Editing a nanobody against a DUF4279 protein

The target was a DUF4279 domain-containing protein from Verrucomicrobiota.

Target sequence: MDTNEEIVSSVTLIILGNDLEPSTVSELLDLKPSRSWKRGEEKPLARSTFYDWGGWKRLSPDTNDSVEEKIRFWIGVLEGKEKAFEKIKDNGWRASLDVFYAFTECSTFSVSNDLSKKIGELNLELDFTLHSEERGANQSLQTTSASRRV

Starting nanobody, numbered sequentially along the chain: QVQLVESGGGLVQPGGSLRLSCAASGSDFSLNNQGWYRQAPGKQRELVAHIYNVGGTYYADSVKGRFTISRDNAKNTVYLQMNSLKPEDTAVYYCNESEPPTNDFFGGPSKADQSWGQGTQVTVSS

Co-folded model of the target and the binder:
């Protein structure tokens, strides 16, 4: 009997912008990125392709925590940085928590009202990247663009 | 810029074992996903096993319980331990590295960037 549950999840803090300066993001947030890049930088995995915009991202720790617990981890790390995110937005840059969720058949997770409110107070978008692993299909990991705003 | 070099393929008898290795260079290996795919003559390439950057694994039903994917981030190497091999496992095995997908809000949905090795032949025959 196949499990139809969560395979893995992660929550990544991501800042994107056309003229993003990764060092500025690091200074404003007092955080080091897992990876960052500038517009025009060559992509590491795709031969002779280049980033159309700059980016800065930091992964949540590799734990077996739920999605909600991983979001709560970020809320704790980012407490008091509301003004930093305002400056990020003023630069024309987009800040989000990206929930990656890989699963087999049917799986659920929750984002409580309390967390939704705190995410909004930080001026963060909440993005979902959902991947279903299915038997034998030629599916690759894909991004489905879906953003929710209150 | 990324190179993926597979090794460990060969000819083996049914019931035997092989261990494939794929050494990566030029990437942020620990931040990416890795996988093994295979392609038999006249068939489409299919996923065999996948390991996510944050540690989860997934296996095709045909290999579950017989194959194990693992990796060593210090060596930038992903492995496929193949046990109880059958003739139907005969194929060229390809290593894959992919960026985890993210919401490409400015450009809309996009496929995750990925890179492939040249492949290594596995032949299971008496």
């Amino acid at each position: 009997m196949d499990t139809n549950e969560e395979i893995v999840s992660s929550v990544t803090l991501i800042i994107l912008g056309n003229d993003l300066e990764p060092s500025t993001v690091s200074e404003l947030l007092d955080l080091k990125p897992s990876r960052s890049w500038k517009r025009g930088e060559e992509k590491p995995l795709a031969r002779s392709t280049f980033y159309d915009w700059g980016g800065w991202k930091r992964l949540s720790p590799d734990t077996n925590d739920s999605v909600e617990e991983k979001i709560r981890f970020w809320i704790g790390v980012l407490e008091g940085k509301e003004k930093a995110f305002e400056k990020i937005k003023d630069n024309g840059w987009r800040a989000s928590l990206d929930v990656f969720y890989a699963f087999t058949e049917c799986s659920t997770f929750s984002v409580s009202n309390d967390l939704s409110k705190k995410i909004g107070e930080l001026n963060l978008e909440l993005d979902f990247t959902l991947h279903s692993e299915e038997r034998g299909a030629n599916q690759s990991l894909q991004t489905t663009s879906a953003s929710r705003r209150v | 810029q990324v190179q993926l070099v597979e090794s460990g393929g060969g000819l083996v008898q049914p019931g035997g074992s092989l261990r494939l290795s794929c050494a990566a260079s030029g990437s942020d290996f620990s931040l990416n996903n890795q996988g093994w795919y295979r392609q038999a003559p006249g068939k489409q390439r299919e996923l065999v096993a996948h390991i996510y950057n944050v540690g989860g694994t997934y296996y095709a039903d045909s290999v579950k319980g017989r194959f194990t994917i693992s990796r060593d981030n210090a060596k930038n190497t992903v492995y496929l331990q193949m046990n109880s091999l059958k003739p139907e496992d005969t194929a060229v095995y390809y290593c894959n590295e992919s960026e985890p997908p993210t919401n490409d809000f400015f450009g809309g949905p996009s496929k995750a960037d990925q890179s492939w090795g040249q492949g290594t032949q596995v032949t299971v025959s008496s």

Every structure and binding outcome here was predicted from a modelled interface rather than measured.

1. The first edit, L31K, replaced a CDR1 leucine that rested against target S34, R35 and L59. Recognition of the target was predicted to deteriorate. The lysine only grazed S34, and binder D28 lost its salt bridge to R35. A positive charge probably suited the space beside that arginine less well than a nonpolar group.

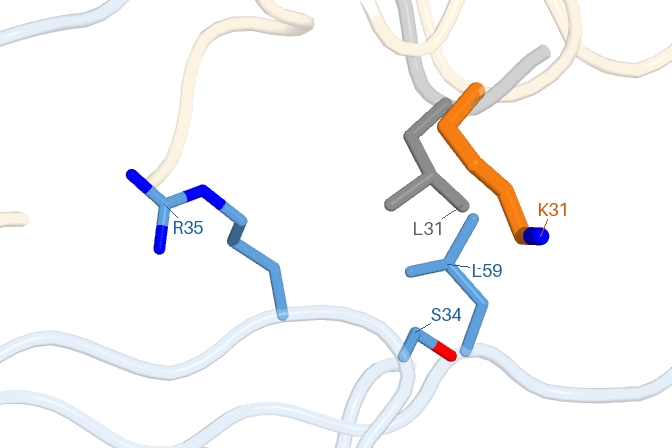
L31K is shown with target S34, R35 and L59, with the old side chain gray, the new one orange and target residues blue. Each close-up shows one of several predicted models, with close polar atoms joined by dashes; only those that persist from model to model count as bonds in the text.

2. This round combined D28F and N33S in CDR1 with E99P in CDR3. D28 had paired with target R35, N33 had brushed target L141, and E99 had touched target L45 and hydrogen-bonded to Y51. The target was expected to find this variant a far looser partner. It could not be placed reliably, so no contacts explained the result, though losing a salt bridge and constraining CDR3 with proline were plausible causes.

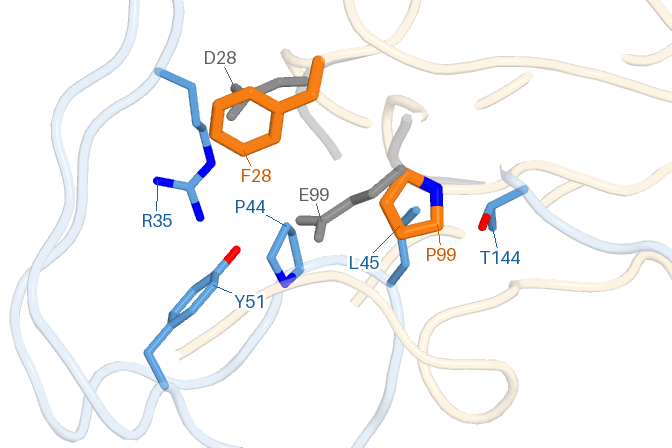
E99P and D28F are shown with target R35, P44, L45 and Y51.

3. F105L changed a CDR3 phenylalanine that lay against target R94. With it in place, predicted binding rose, and this became the working design. The leucine met target L16 and W53, while binder F106 gave up its packing against W53. The smaller, branched side chain apparently fitted this hydrophobic patch well.

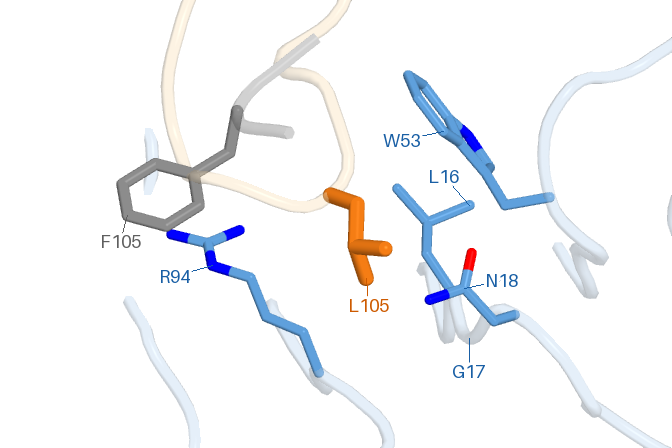
F105L is shown near target L16, W53 and R94, with the old binder laid onto the new pose.

4. G107R replaced a CDR3 glycine that skimmed target R94. With the arginine included, the binder was predicted to underperform the working design. It shifted position, and R107 contacted target W53 and formed a salt bridge with D52, but also approached target K43. Repulsion from that lysine, or the loss of glycine's flexibility, may have outweighed the new pairing.

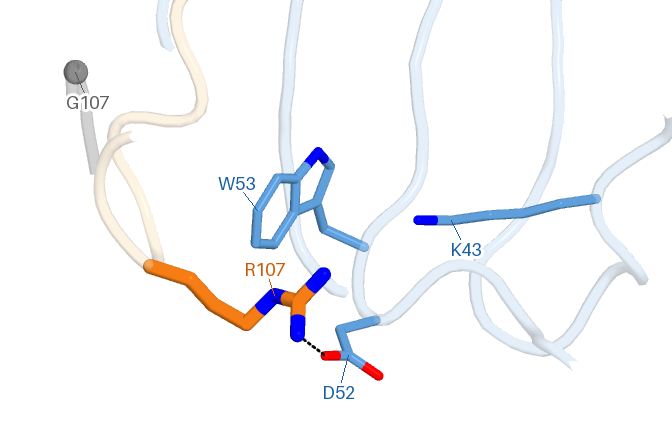
G107R is shown near target K43, D52 and W53, with the old binder overlaid on the new pose.

5. P101S removed a CDR3 proline seated against target F100 and T129. The bottom line was poorer predicted binding. Serine hydrogen-bonded to target S147, but the binder moved: its D104 and L105 lost their packing at the target's L16/W53 patch, where its F106 took over. The proline had probably helped hold the loop in shape.

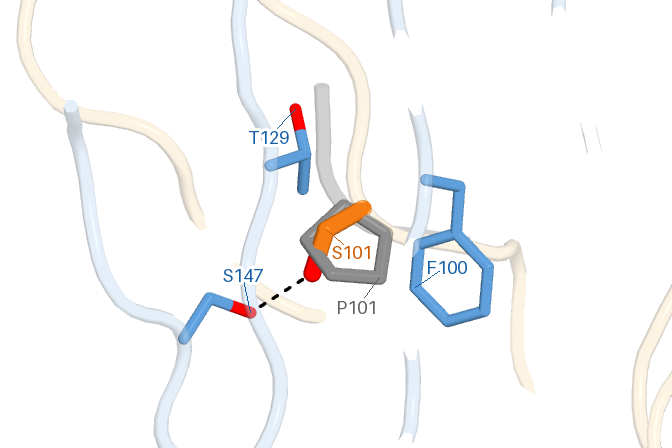
P101S is shown with target F100, T129 and S147.

6. Y58F in CDR2 came with E97D and F106I in CDR3. Y58 had touched target E133 and hydrogen-bonded to the E134 backbone, E97 had leaned on target L45, and F106 had grazed target W53 and R94. Predicted affinity went down. In a shifted complex, F58 met target I7, T104, E133 and R135 without the hydrogen bond, and D97 scarcely reached L45. I106 took target L16 and W53 from binder L105, perhaps undoing the earlier gain, though no edit was isolated.

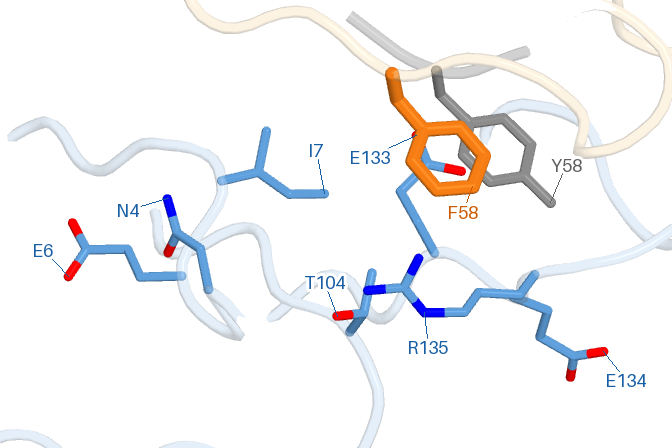
Y58F is shown with target I7, T104, E133, E134 and R135.

7. Y58W alone replaced the same tyrosine, with its contacts to target E133 and E134. Recognition was predicted to continue essentially unaltered, and tyrosine was kept. Tryptophan lay against target I7 and E133, suggesting that the hydrogen bond was dispensable or that the larger ring compensated for it.

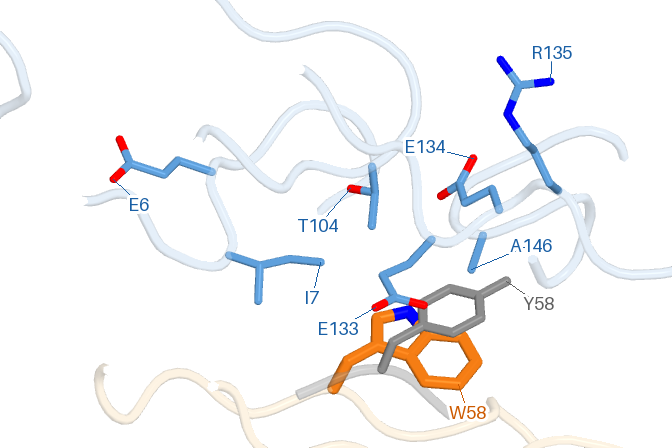
Y58W is shown with target I7, E133 and E134.

8. N103F replaced a CDR3 asparagine that touched and hydrogen-bonded to target D127. The target was expected to find this variant a tighter partner, and it became the working design. The ring spread across target D98, D127 and F128, while binder L105 reached target G17 and binder D113 reached target L45. Broader coverage of these strands seemed worth more than the hydrogen bond.

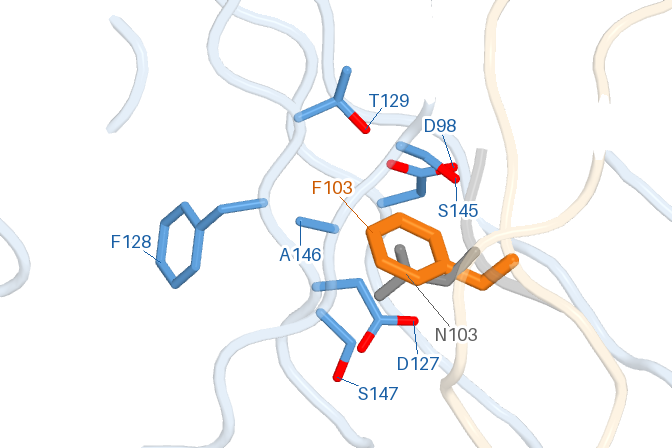
N103F is shown with target D98, D127 and F128.

9. V54M in CDR2 accompanied S98V and D104Q in CDR3. V54 had sat against target V8 and S10, S98 had brushed target L45, and D104 had touched target W53. With these edits in place, predicted binding fell. All three positions kept their partners, and M54 added target D62, but the binder shifted and its F103 left target D98 and F128. That indirect loss may have mattered, whichever edit caused it.

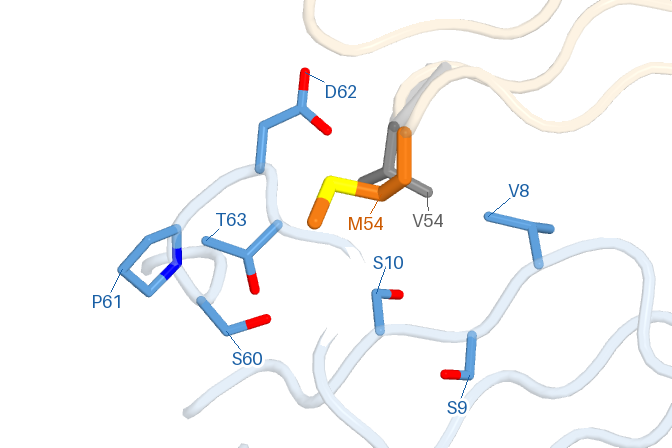
V54M is shown with target V8, S10 and D62.

10. G56A added a methyl group to a CDR2 glycine in faint contact with target I7 and V8. Carrying it, the binder was expected to underperform the working design. Alanine met V8, but the complex rearranged, separating binder Y52 and Y58 from target I7 and binder V54 from target S10. Even a methyl group seemed hard to accommodate in this setting.

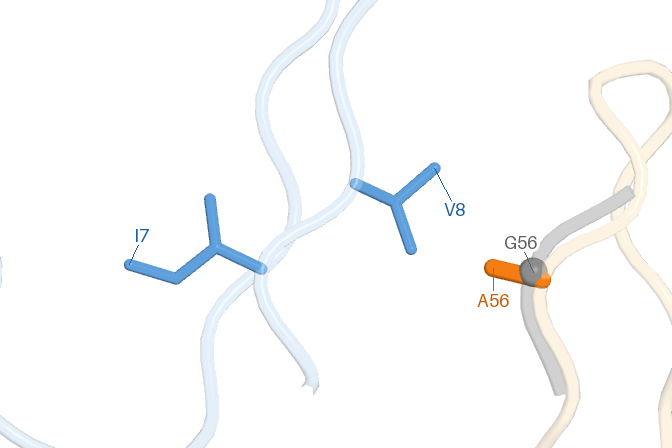
G56A is shown with target I7 and V8.

11. This round joined Y52F and G56A in CDR2 with G108R in CDR3. Y52 had contacted target I7, V8, F100, A102 and H131 and hydrogen-bonded to E133. G56 had grazed I7 and V8, and G108 had no stable partner. The bottom line was improved predicted binding, so all three entered the working design. F52 retained F100 and H131, A56 touched V8 and made a backbone hydrogen bond with I7, and R108 found no lasting contact. In the framework, V2 gained a backbone hydrogen bond with target P44, and L47 met target L141. Since G56A alone had hurt, its value evidently depended on context. Removing the tyrosine hydroxyl may have let CDR2 settle differently, but no single edit could be credited.

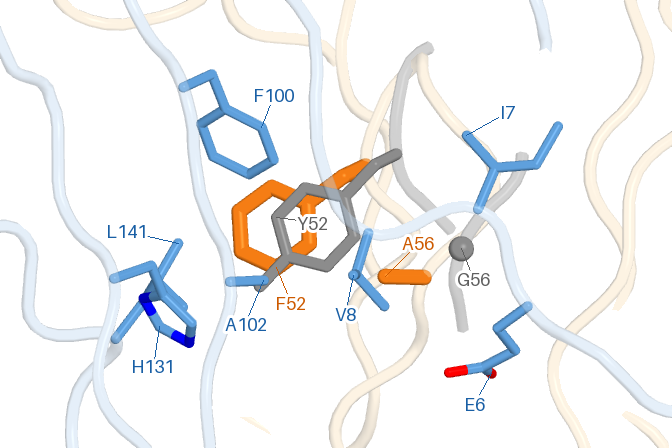
Y52F and G56A are shown with target I7, V8, F100 and H131.

12. N32V, V54M and S115F changed one residue in each CDR. N32 and S115 had skimmed target L45, while V54 had nestled against target I7, V8 and F100. Predicted affinity went down. M54 added target S9 and F115 reached target R47, but binder L47 and H50 lost target L141, and binder V2 lost its bond to target P44. The new contacts probably failed to repay those losses.

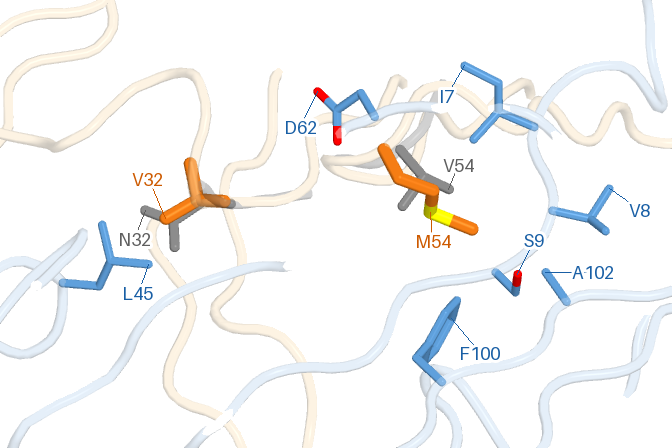
V54M and N32V are shown with target I7, V8, S9, L45 and F100.

13. F103L replaced the CDR3 ring that by then covered target D127, F128, S145, A146 and S147. Recognition was predicted to remain much the same, and phenylalanine stayed. Leucine kept only D127, while binder F52 gained target A102 and binder T102 traded a hydrogen bond to target D98 for contact with I14. Hydrophobic bulk may have mattered more here than aromaticity.

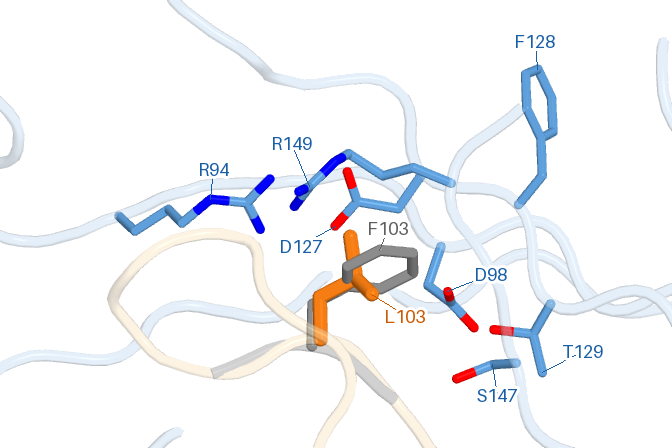
F103L is shown with target D98, D127, F128 and S147.

14. S115G removed a CDR3 side chain at the edge of target L45. The target was expected to find the binder a largely unchanged partner, and the edit was not kept. Glycine likewise only brushed L45, suggesting that the serine contributed little.

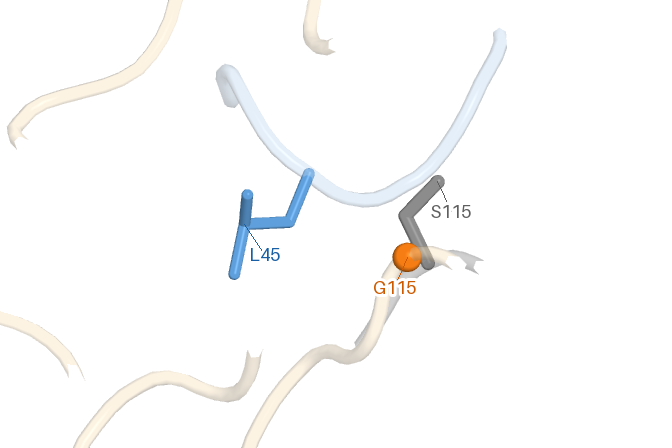
S115G is shown with target L45.

15. S27N, H50M and D113I spanned the three CDRs. S27 had grazed target L45, H50 had rested on target L141, and D113 had touched target A46 and formed a salt bridge with K43. With these in place, predicted binding fell. N27 and M50 made no lasting contact, and I113 lay against L45 and A46. Losing the charge pair, the histidine contact or both was the likely cost.

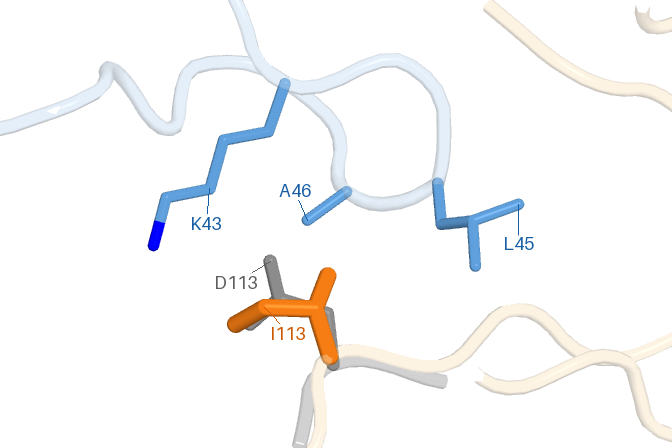
D113I is shown with target K43, L45 and A46.

16. G26N, Y58N and F106P also altered each CDR. G26 had brushed target P44, Y58 had leaned on target E133, and F106 had skimmed target R94. With this set included, the binder was predicted to fall far short of the working design. N26 had no steady partner, N58 hydrogen-bonded to E133, and P106 met target R94 and D127. The binder moved, losing its packing against target L141 and its backbone bond to target I7. That displacement probably outweighed the new contacts, though its cause was not isolated.

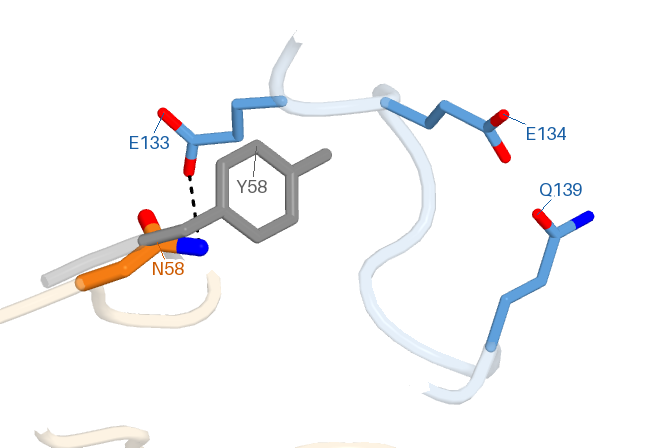
Y58N is shown with target E133, E134 and Q139.

17. F52N replaced the CDR2 ring lying against target F100 and H131. The bottom line was poorer predicted binding. Asparagine hardly reached F100, and the binder lost its L47 contact with target L141, its A56 bond to target I7 and its K64 salt bridge to target E133. A small polar side chain apparently could not support the surrounding interface as the ring had.

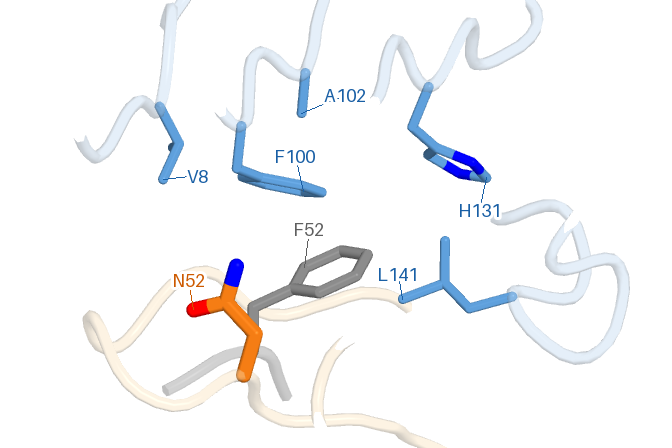
F52N is shown with target F100, H131 and L141.

The best design came from round 11 and carried Y52F, G56A, N103F, F105L and G108R. Its predicted binding was far better than the starting nanobody's, and its interface was modelled with confidence.

Final sequence: QVQLVESGGGLVQPGGSLRLSCAASGSDFSLNNQGWYRQAPGKQRELVAHIFNVGATYYADSVKGRFTISRDNAKNTVYLQMNSLKPEDTAVYYCNESEPPTFDLFGRPSKADQSWGQGTQVTVSS

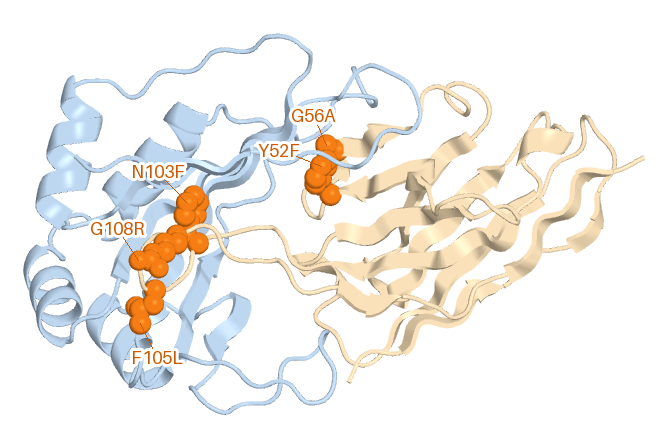
The whole final complex is shown with the target pale blue, the binder pale orange and side chains that differ from the start as orange spheres.

The predictions favored hydrophobic side chains in CDR3: leucine at 105 against target L16 and W53, and phenylalanine or leucine at 103 beside target D127, with proline retained at 101. In CDR2 they favored phenylalanine at 52 against target F100 and H131, and tyrosine or tryptophan at 58. Alanine at 56, bonded through its backbone to target I7, was favored only alongside Y52F and G108R. The best design also kept L31, the L47 and H50 contacts with target L141, and salt bridges from binder D28, K64 and D113 to target R35, E133 and K43, respectively.

The predictions disfavored positive charges near target R35 or K43 and a small polar residue at binder position 52. Methionine at 54 and new prolines in CDR3 appeared only in losing combinations, so the evidence against them was less direct. Added contacts generally brought no predicted benefit when the whole binder shifted to make them.